# Editing a minibinder against a bacterial STAS domain protein

The target is a bacterial STAS domain-containing protein.

Target sequence: MTLSGELQAPQVNDLWQGRAEWWQDDQLELSGVATLDSAGLALLVKWAKAVLARGATPLLVGASSDFYTLANLYGVAGLFQSTPLTTEDA

Starting binder: MSFEEKAEKLKEEMIKKYGKHRVNFILWLAGDLVNKSEEEIEKDIKEYEKLGVPMSEDLKKDLREFIKLIKEANQ

Modelled complex:
Amino acid sequence: MTLSGELQAPQVNDLWQGRAEWWQDDQLELSGVATLDSAGLALLVKWAKAVLARGATPLLVGASSDFYTLANLYGVAGLFQSTPLTTEDA
Amino acid sequence: MSFEEKAEKLKEEMIKKYGKHRVNFILWLAGDLVNKSEEEIEKDIKEYEKLGVPMSEDLKKDLREFIKLIKEANQ
Repeated sequence: MTLSGELQAPQVNDLWQGRAEWWQDDQLELSGVATLDSAGLALLVKWAKAVLARGATPLLVGASSDFYTLANLYGVAGLFQSTPLTTEDA
Repeated sequence: MSFEEKAEKLKEEMIKKYGKHRVNFILWLAGDLVNKSEEEIEKDIKEYEKLGVPMSEDLKKDLREFIKLIKEANQ
């Protein structure tokens, strides 16, 4: 599934309502996503949880640095594909 | 005090404890839990915690109470 534009509360509600179209995908393409807030991040965490529950690995393609900054702020960056900075320095 | 008013008051207290952005994130994350059984809610909370969503024991306790108040309000 390819997401684009804004991923904020109104878009999150629409995507949640239409989740049958994309919820089963193990990969989401985010290069077209310009903005994202806490609602958008929560939607992606819910999606990632569902992917992991079915035994697959959630993959985000083209996610911006702004996405990873927000994910780090909420402590969930490792859920998707990040290597925590402190893990490599041990 | 109605269940809706209790839920709003609890949300305000959570914002004071954890900050508005953290509470907004957690409540968006938990929005579908209001339609689930208590057993399913506990399973989902444990899975989010295992996945790395940071939830203190106090935050989890407040979240469970918030969900309960919303479910009661919807009755």

All structures and binding outcomes here are computed, not measured.

## 1. Positions 21, 22 and 31

The binder gets aspartate in place of His21, histidine in place of Arg22 and methionine in place of Gly31. His21 rests on target Tyr74; the others only graze the target. Would this variant bind less well than the starting sequence?

Prediction: No, it binds better and becomes the parent sequence. Asp21 forms a backbone hydrogen bond with target Tyr74, and Met31 reaches target Trp16. Covering that ring may help, though no edit is tested alone.

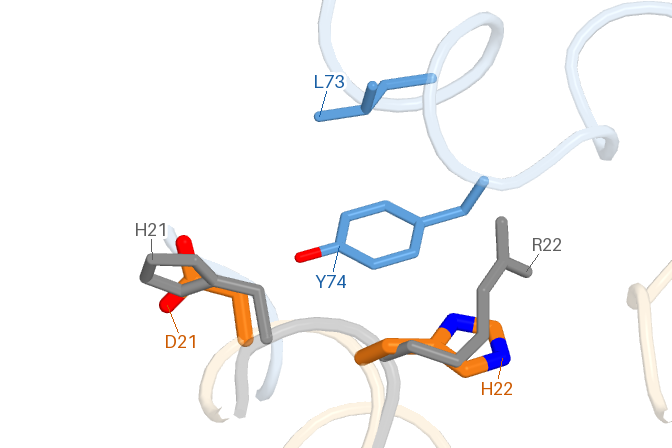
Aspartate in place of His21 and histidine in place of Arg22 near target Leu73 and Tyr74, with old side chains gray, new ones orange and target residues blue. Throughout, dashed lines are the polar contacts of just the one model drawn; some don't hold up in repeat predictions, and the text doesn't count them.

## 2. Positions 21 and 25

Next come serine in place of Asp21, which bonds to target Tyr74, and serine in place of Phe25, which contacts target Ser38, Leu41, Ala42, Val45 and Tyr74. Does the variant gain or lose affinity?

Prediction: It loses a great deal. No reliable bound arrangement emerges, plausibly because serine cannot fill the ring's largely nonpolar site.

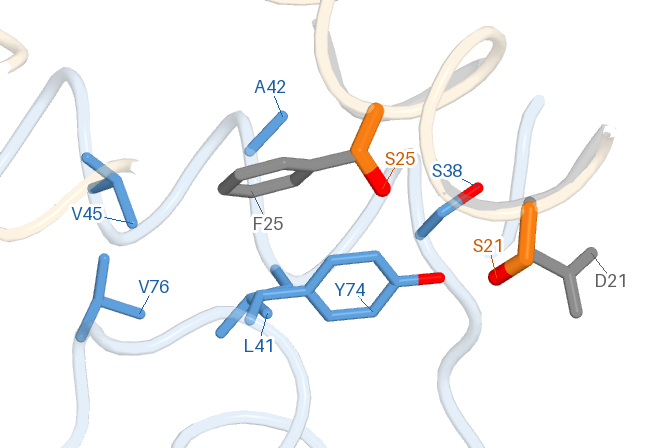
Serines in place of Asp21 and Phe25, overlaid on the parent's pose near target Leu41, Val45 and Tyr74.

## 3. Positions 28 and 54

This variant has tyrosine in place of Trp28, which lies against target Ala9, Val12 and Ala39, and lysine in place of Pro54, a loop residue touching target Tyr74. Would it hurt the binder's grip?

Prediction: No, the grip improves, and both edits carry forward. Tyr28 keeps the same partners, Lys54 only brushes the target, and binder Asn24 gains a hydrogen bond to target Ser38. The smaller ring may let helix 2 settle better, but either edit could be responsible.

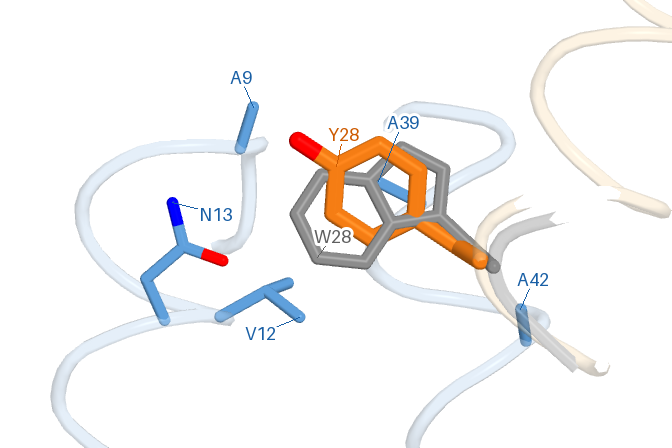
Tyrosine in place of Trp28 near target Ala9, Val12 and Ala39.

## 4. Positions 25 and 32

Consider tyrosine in place of Phe25, beside target Leu41 and Val45, with alanine in place of Asp32, which touches target Trp16 and forms a salt bridge with target Lys46. Would you expect the hold to loosen?

Prediction: Yes, greatly, leaving no dependable placement on the target. Burying a hydroxyl and removing a charge pair could both be costly.

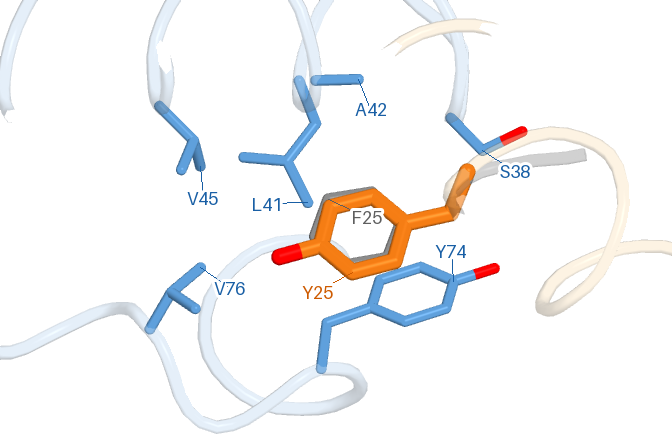
Tyrosine in place of Phe25 near target Leu41, Val45 and Tyr74.

## 5. Positions 29 and 48

The edits are phenylalanine in place of Leu29 and phenylalanine in place of Tyr48. Both old residues touch target Val45 and hydrogen-bond with target Lys46, Leu29 through backbone. Would the variant bind less well than the parent sequence?

Prediction: Yes, far less well. Its position on the target is uncertain; crowding at 29 and the missing hydroxyl at 48 are possible causes.

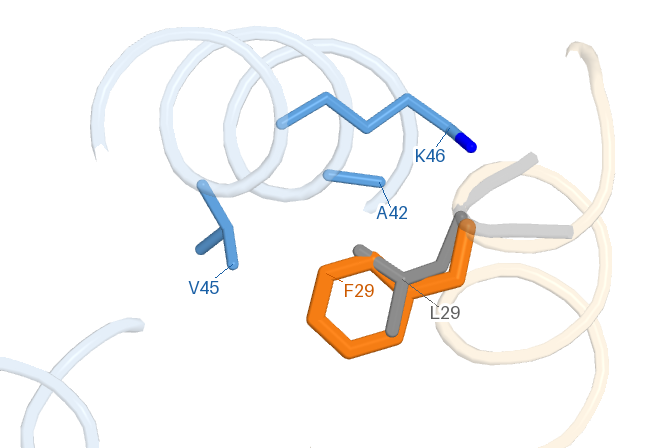
Phenylalanine in place of Leu29 near target Ala42, Val45 and Lys46.

## 6. Position 32

Tyrosine in place of Asp32 alters a partner of target Trp16 and Lys46. Is affinity gained or lost?

Prediction: Much is lost. Tyr32 touches both residues, but the salt bridge disappears, as does binder Asn24's bond to target Ser38. A neutral ring apparently cannot replace the negative charge.

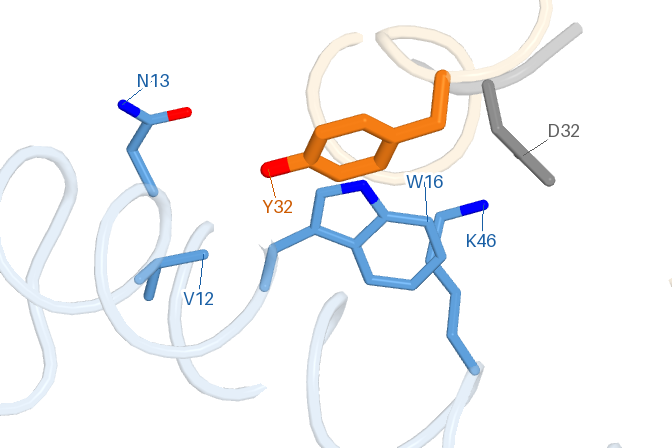
Tyrosine in place of Asp32 near target Trp16 and Lys46.

## 7. Position 24

Binder Asn24, in helix 2, hydrogen-bonds to target Ser38. Would glutamine in place of Asn24 hurt the grip?

Prediction: No, it improves it, giving the new parent sequence. Gln24 bonds to both Asp37 and Ser38 of the target and rests against its Ala39. The extra methylene probably supplies the reach.

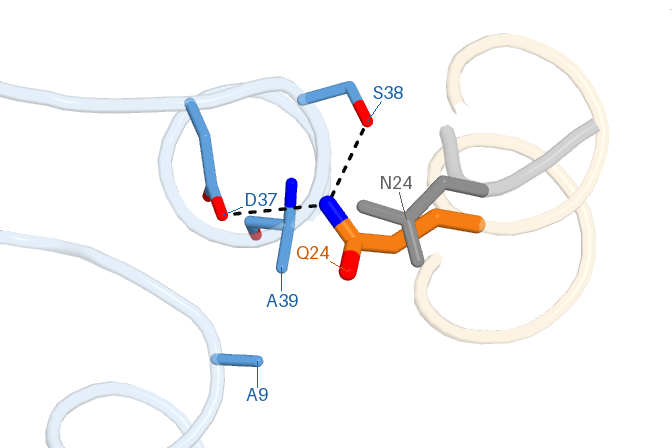
Glutamine in place of Asn24 near target Asp37, Ser38 and Ala39.

## 8. Position 47

Binder Glu47, in helix 3, pairs with target Lys49. Would you expect aspartate in place of Glu47 to loosen the hold?

Prediction: No, the hold is about the same, and the edit is not kept. The salt bridge and packing survive, suggesting that either acid can reach this flexible lysine.

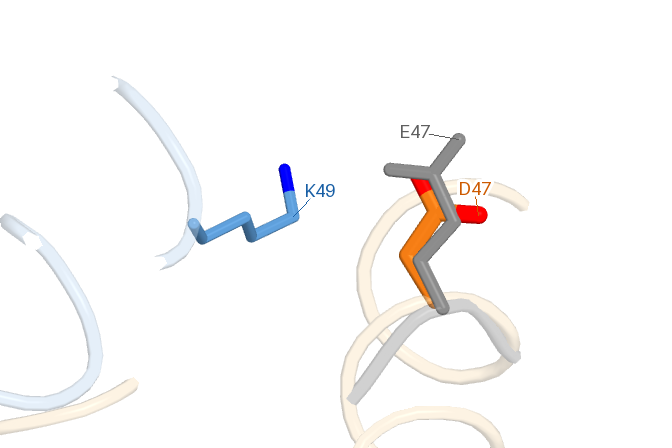
Aspartate in place of Glu47 beside target Lys49.

## 9. Positions 24, 25 and 31

Take asparagine in place of Gln24, leucine in place of Phe25 and serine in place of Met31. On the target, the old residues respectively meet Asp37 through Ala39, the patch around Val45, and Trp16 with Lys46. Would the variant bind less well?

Prediction: Yes, by a wide margin. Asn24 makes neither of glutamine's hydrogen bonds, Leu25 misses target Ser38 and Val45, and Ser31 bonds to target Lys46 but leaves Trp16. The smaller side chains seem to fall short.

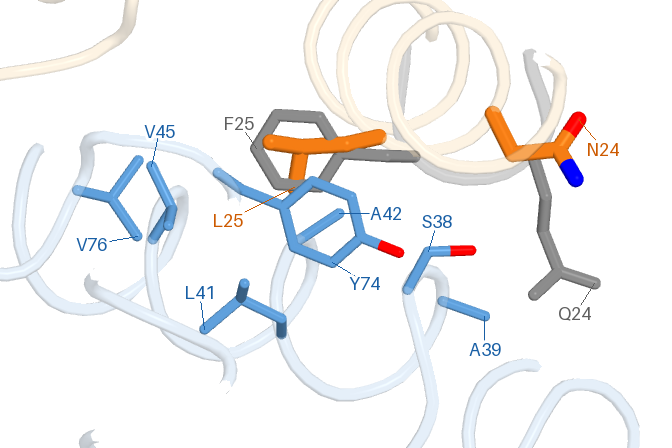
Leucine in place of Phe25 and asparagine in place of Gln24 near target Ser38, Val45 and Tyr74.

## 10. Positions 9 and 13

Glutamate in place of Lys9 and lysine in place of Glu13 reverse two charges in binder helix 1, neither in lasting contact with the target. Does affinity rise or fall?

Prediction: Neither appreciably, and the parent sequence stays. The new residues also lie off the interface, which likely explains it.

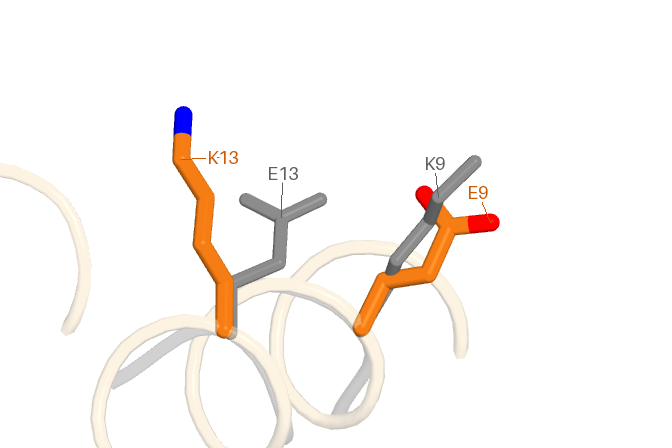
Glutamate in place of Lys9 and lysine in place of Glu13, with no target residue nearby.

## 11. Positions 24 and 44

Here the binder has aspartate in place of Gln24, which bonds to target Asp37 and Ser38, and glutamate in place of Asp44, which pairs with target Lys49. Would its grip suffer?

Prediction: Yes, it weakens. Glu44 keeps the salt bridge, but Asp24 loses both bonds. Position 24 is the likelier cause, since aspartate is shorter and may repel target Asp37.

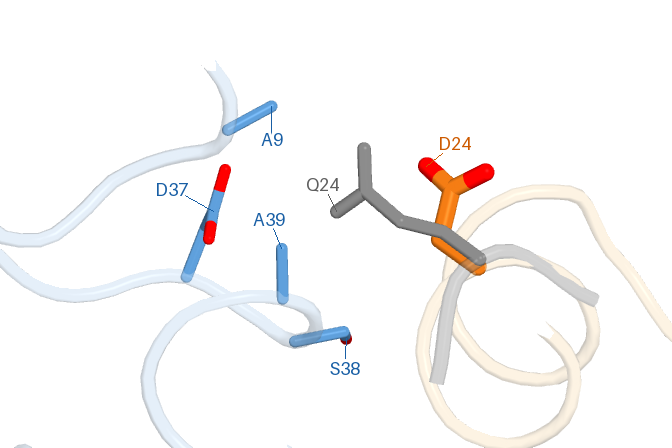
Aspartate in place of Gln24 near target Asp37 and Ser38.

## 12. Positions 4, 12 and 47

This binder variant combines lysine in place of Glu4, glutamine in place of Glu12 and aspartate in place of Glu47. Only Glu47 steadily contacts the target, at Lys49. Would you expect a looser hold?

Prediction: No, it is essentially unchanged, and the parent sequence stays. Asp47 again preserves the salt bridge, while the helix 1 edits seem too remote to matter.

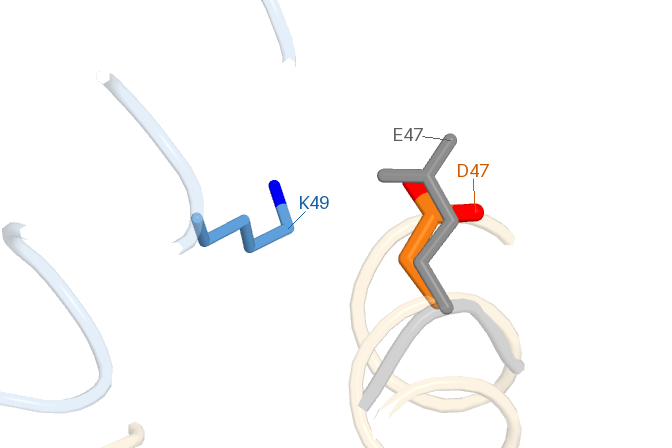
Aspartate in place of Glu47 next to target Lys49.

## 13. Position 25

Binder Phe25 spans target Ser38, Leu41, Ala42, Val45 and Tyr74. Would a variant with valine in place of Phe25 bind less well?

Prediction: Yes, far less well. Val25 retains only target Ser38 and Tyr74, and binder Asp21 and Gln24 each lose a hydrogen bond. Being nonpolar appears insufficient without the ring's size and shape.

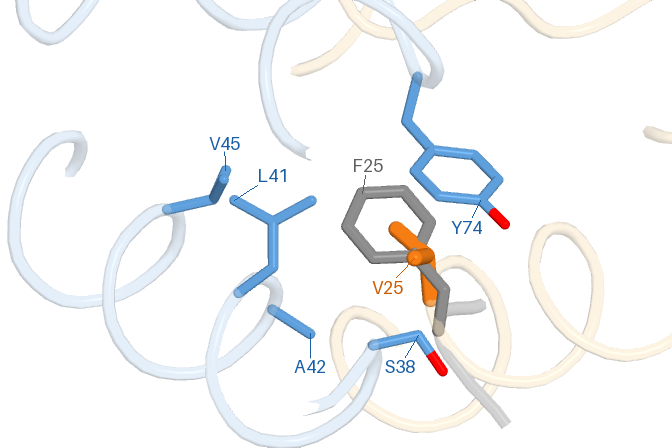
Valine in place of Phe25 near target Leu41, Ala42 and Val45.

## 14. Positions 28, 31 and 44

Now take glutamine in place of Tyr28, phenylalanine in place of Met31 and glutamate in place of Asp44. Tyr28 covers target Ala9, Val12 and Ala39; Met31 meets target Trp16 and Lys46; Asp44 pairs with target Lys49. Does the variant gain or lose affinity?

Prediction: It loses heavily. Phe31 and Glu44 keep their partners, whereas Gln28 retains only target Ala39. Lost aromatic packing at 28 is a plausible cause, though the bulkier Phe31 may contribute.

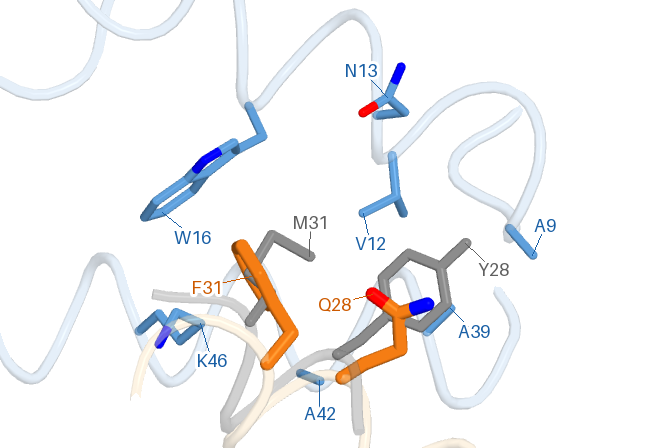
Glutamine in place of Tyr28 and phenylalanine in place of Met31 near target Ala9, Val12 and Trp16.

## 15. Position 9

Binder Lys9 has no regular partner on the target. Would glutamate in place of Lys9, alone, hurt the grip?

Prediction: No, binding should hold steady, and the edit is not adopted. Glu9 finds no partner either, so its charge probably matters little.

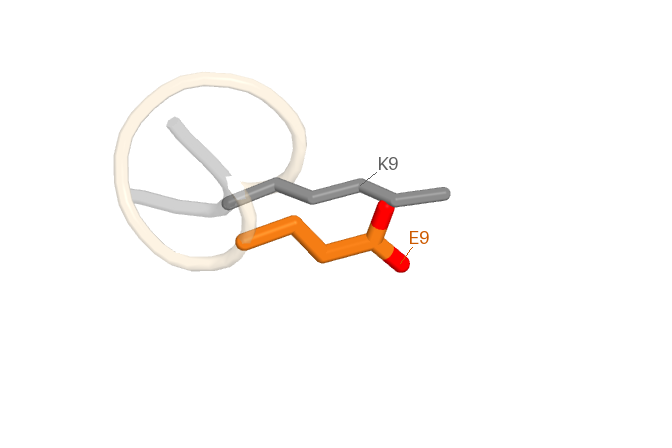
Glutamate in place of Lys9, with no target residue nearby.

## 16. Positions 29, 31 and 53

The edits are tyrosine in place of Leu29, isoleucine in place of Met31 and isoleucine in place of Val53. Leu29 sits against target Ala42 and Val45, Met31 meets target Trp16 and Lys46, and Val53 skims target Tyr74 and Val76. Would the hold loosen?

Prediction: Yes, sharply. The edited positions keep their contacts, but binder Tyr48 loses target Val45 and Lys46. A ring at 29 may displace it, consistent with variant 5, although neither variant isolates that edit.

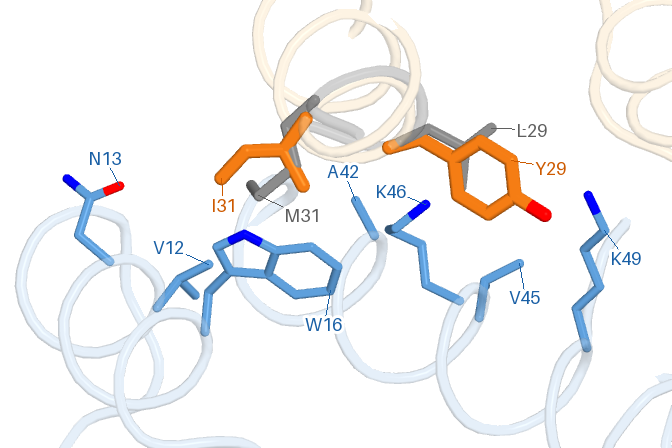
Tyrosine in place of Leu29 and isoleucine in place of Met31 near target Trp16, Val45 and Lys46.

## 17. Position 46

The binder's own Lys46, in helix 3, makes no persistent target contact. Would a variant with glutamate in place of Lys46 bind less well?

Prediction: No, about as well, presumably because Glu46 also stays off the interface. The parent sequence is retained.

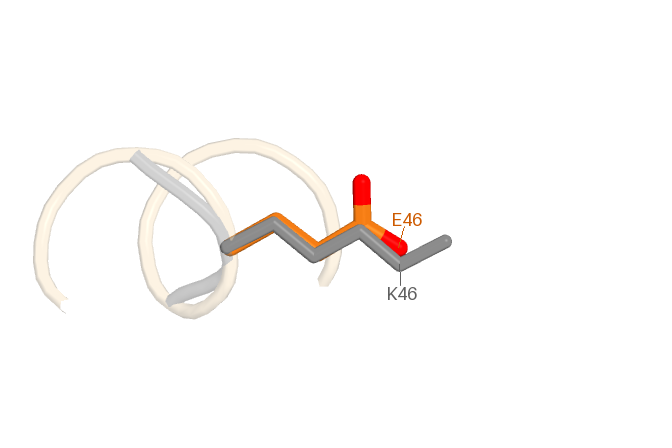
Glutamate in place of binder Lys46, with no target residue nearby.

## What the predictions favor

The best design carries the edits of variants 1, 3 and 7 and is predicted to bind far better than the starting binder, with a confidently modelled interface.

Final binder: MSFEEKAEKLKEEMIKKYGKDHVQFILYLAMDLVNKSEEEIEKDIKEYEKLGVKMSEDLKKDLREFIKLIKEANQ

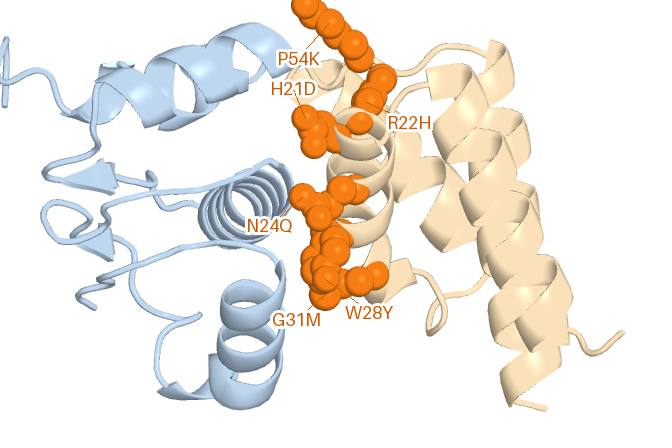
The final complex, with the target pale blue, the binder pale orange and side chains that differ from the start as orange spheres.

Binder helix 2 carries most of the interface. The predictions favor phenylalanine at 25 against target Leu41, Ala42, Val45 and Tyr74, glutamine at 24 to reach target Asp37 and Ser38, and aspartate at 32 for target Lys46. Combined edits suggest, less firmly, aspartate at 21, histidine at 22, tyrosine at 28, leucine at 29 and methionine at 31.

In helix 3, Tyr48 bonds to target Lys46, and acids at 44 and 47 pair with target Lys49, with either length tolerated at 47. The charge changes tried away from the interface make little predicted difference. The predictions disfavor shortening 24, shrinking 25 or removing the charge at 32, and probably also adding a ring at 29 or losing the one at 28.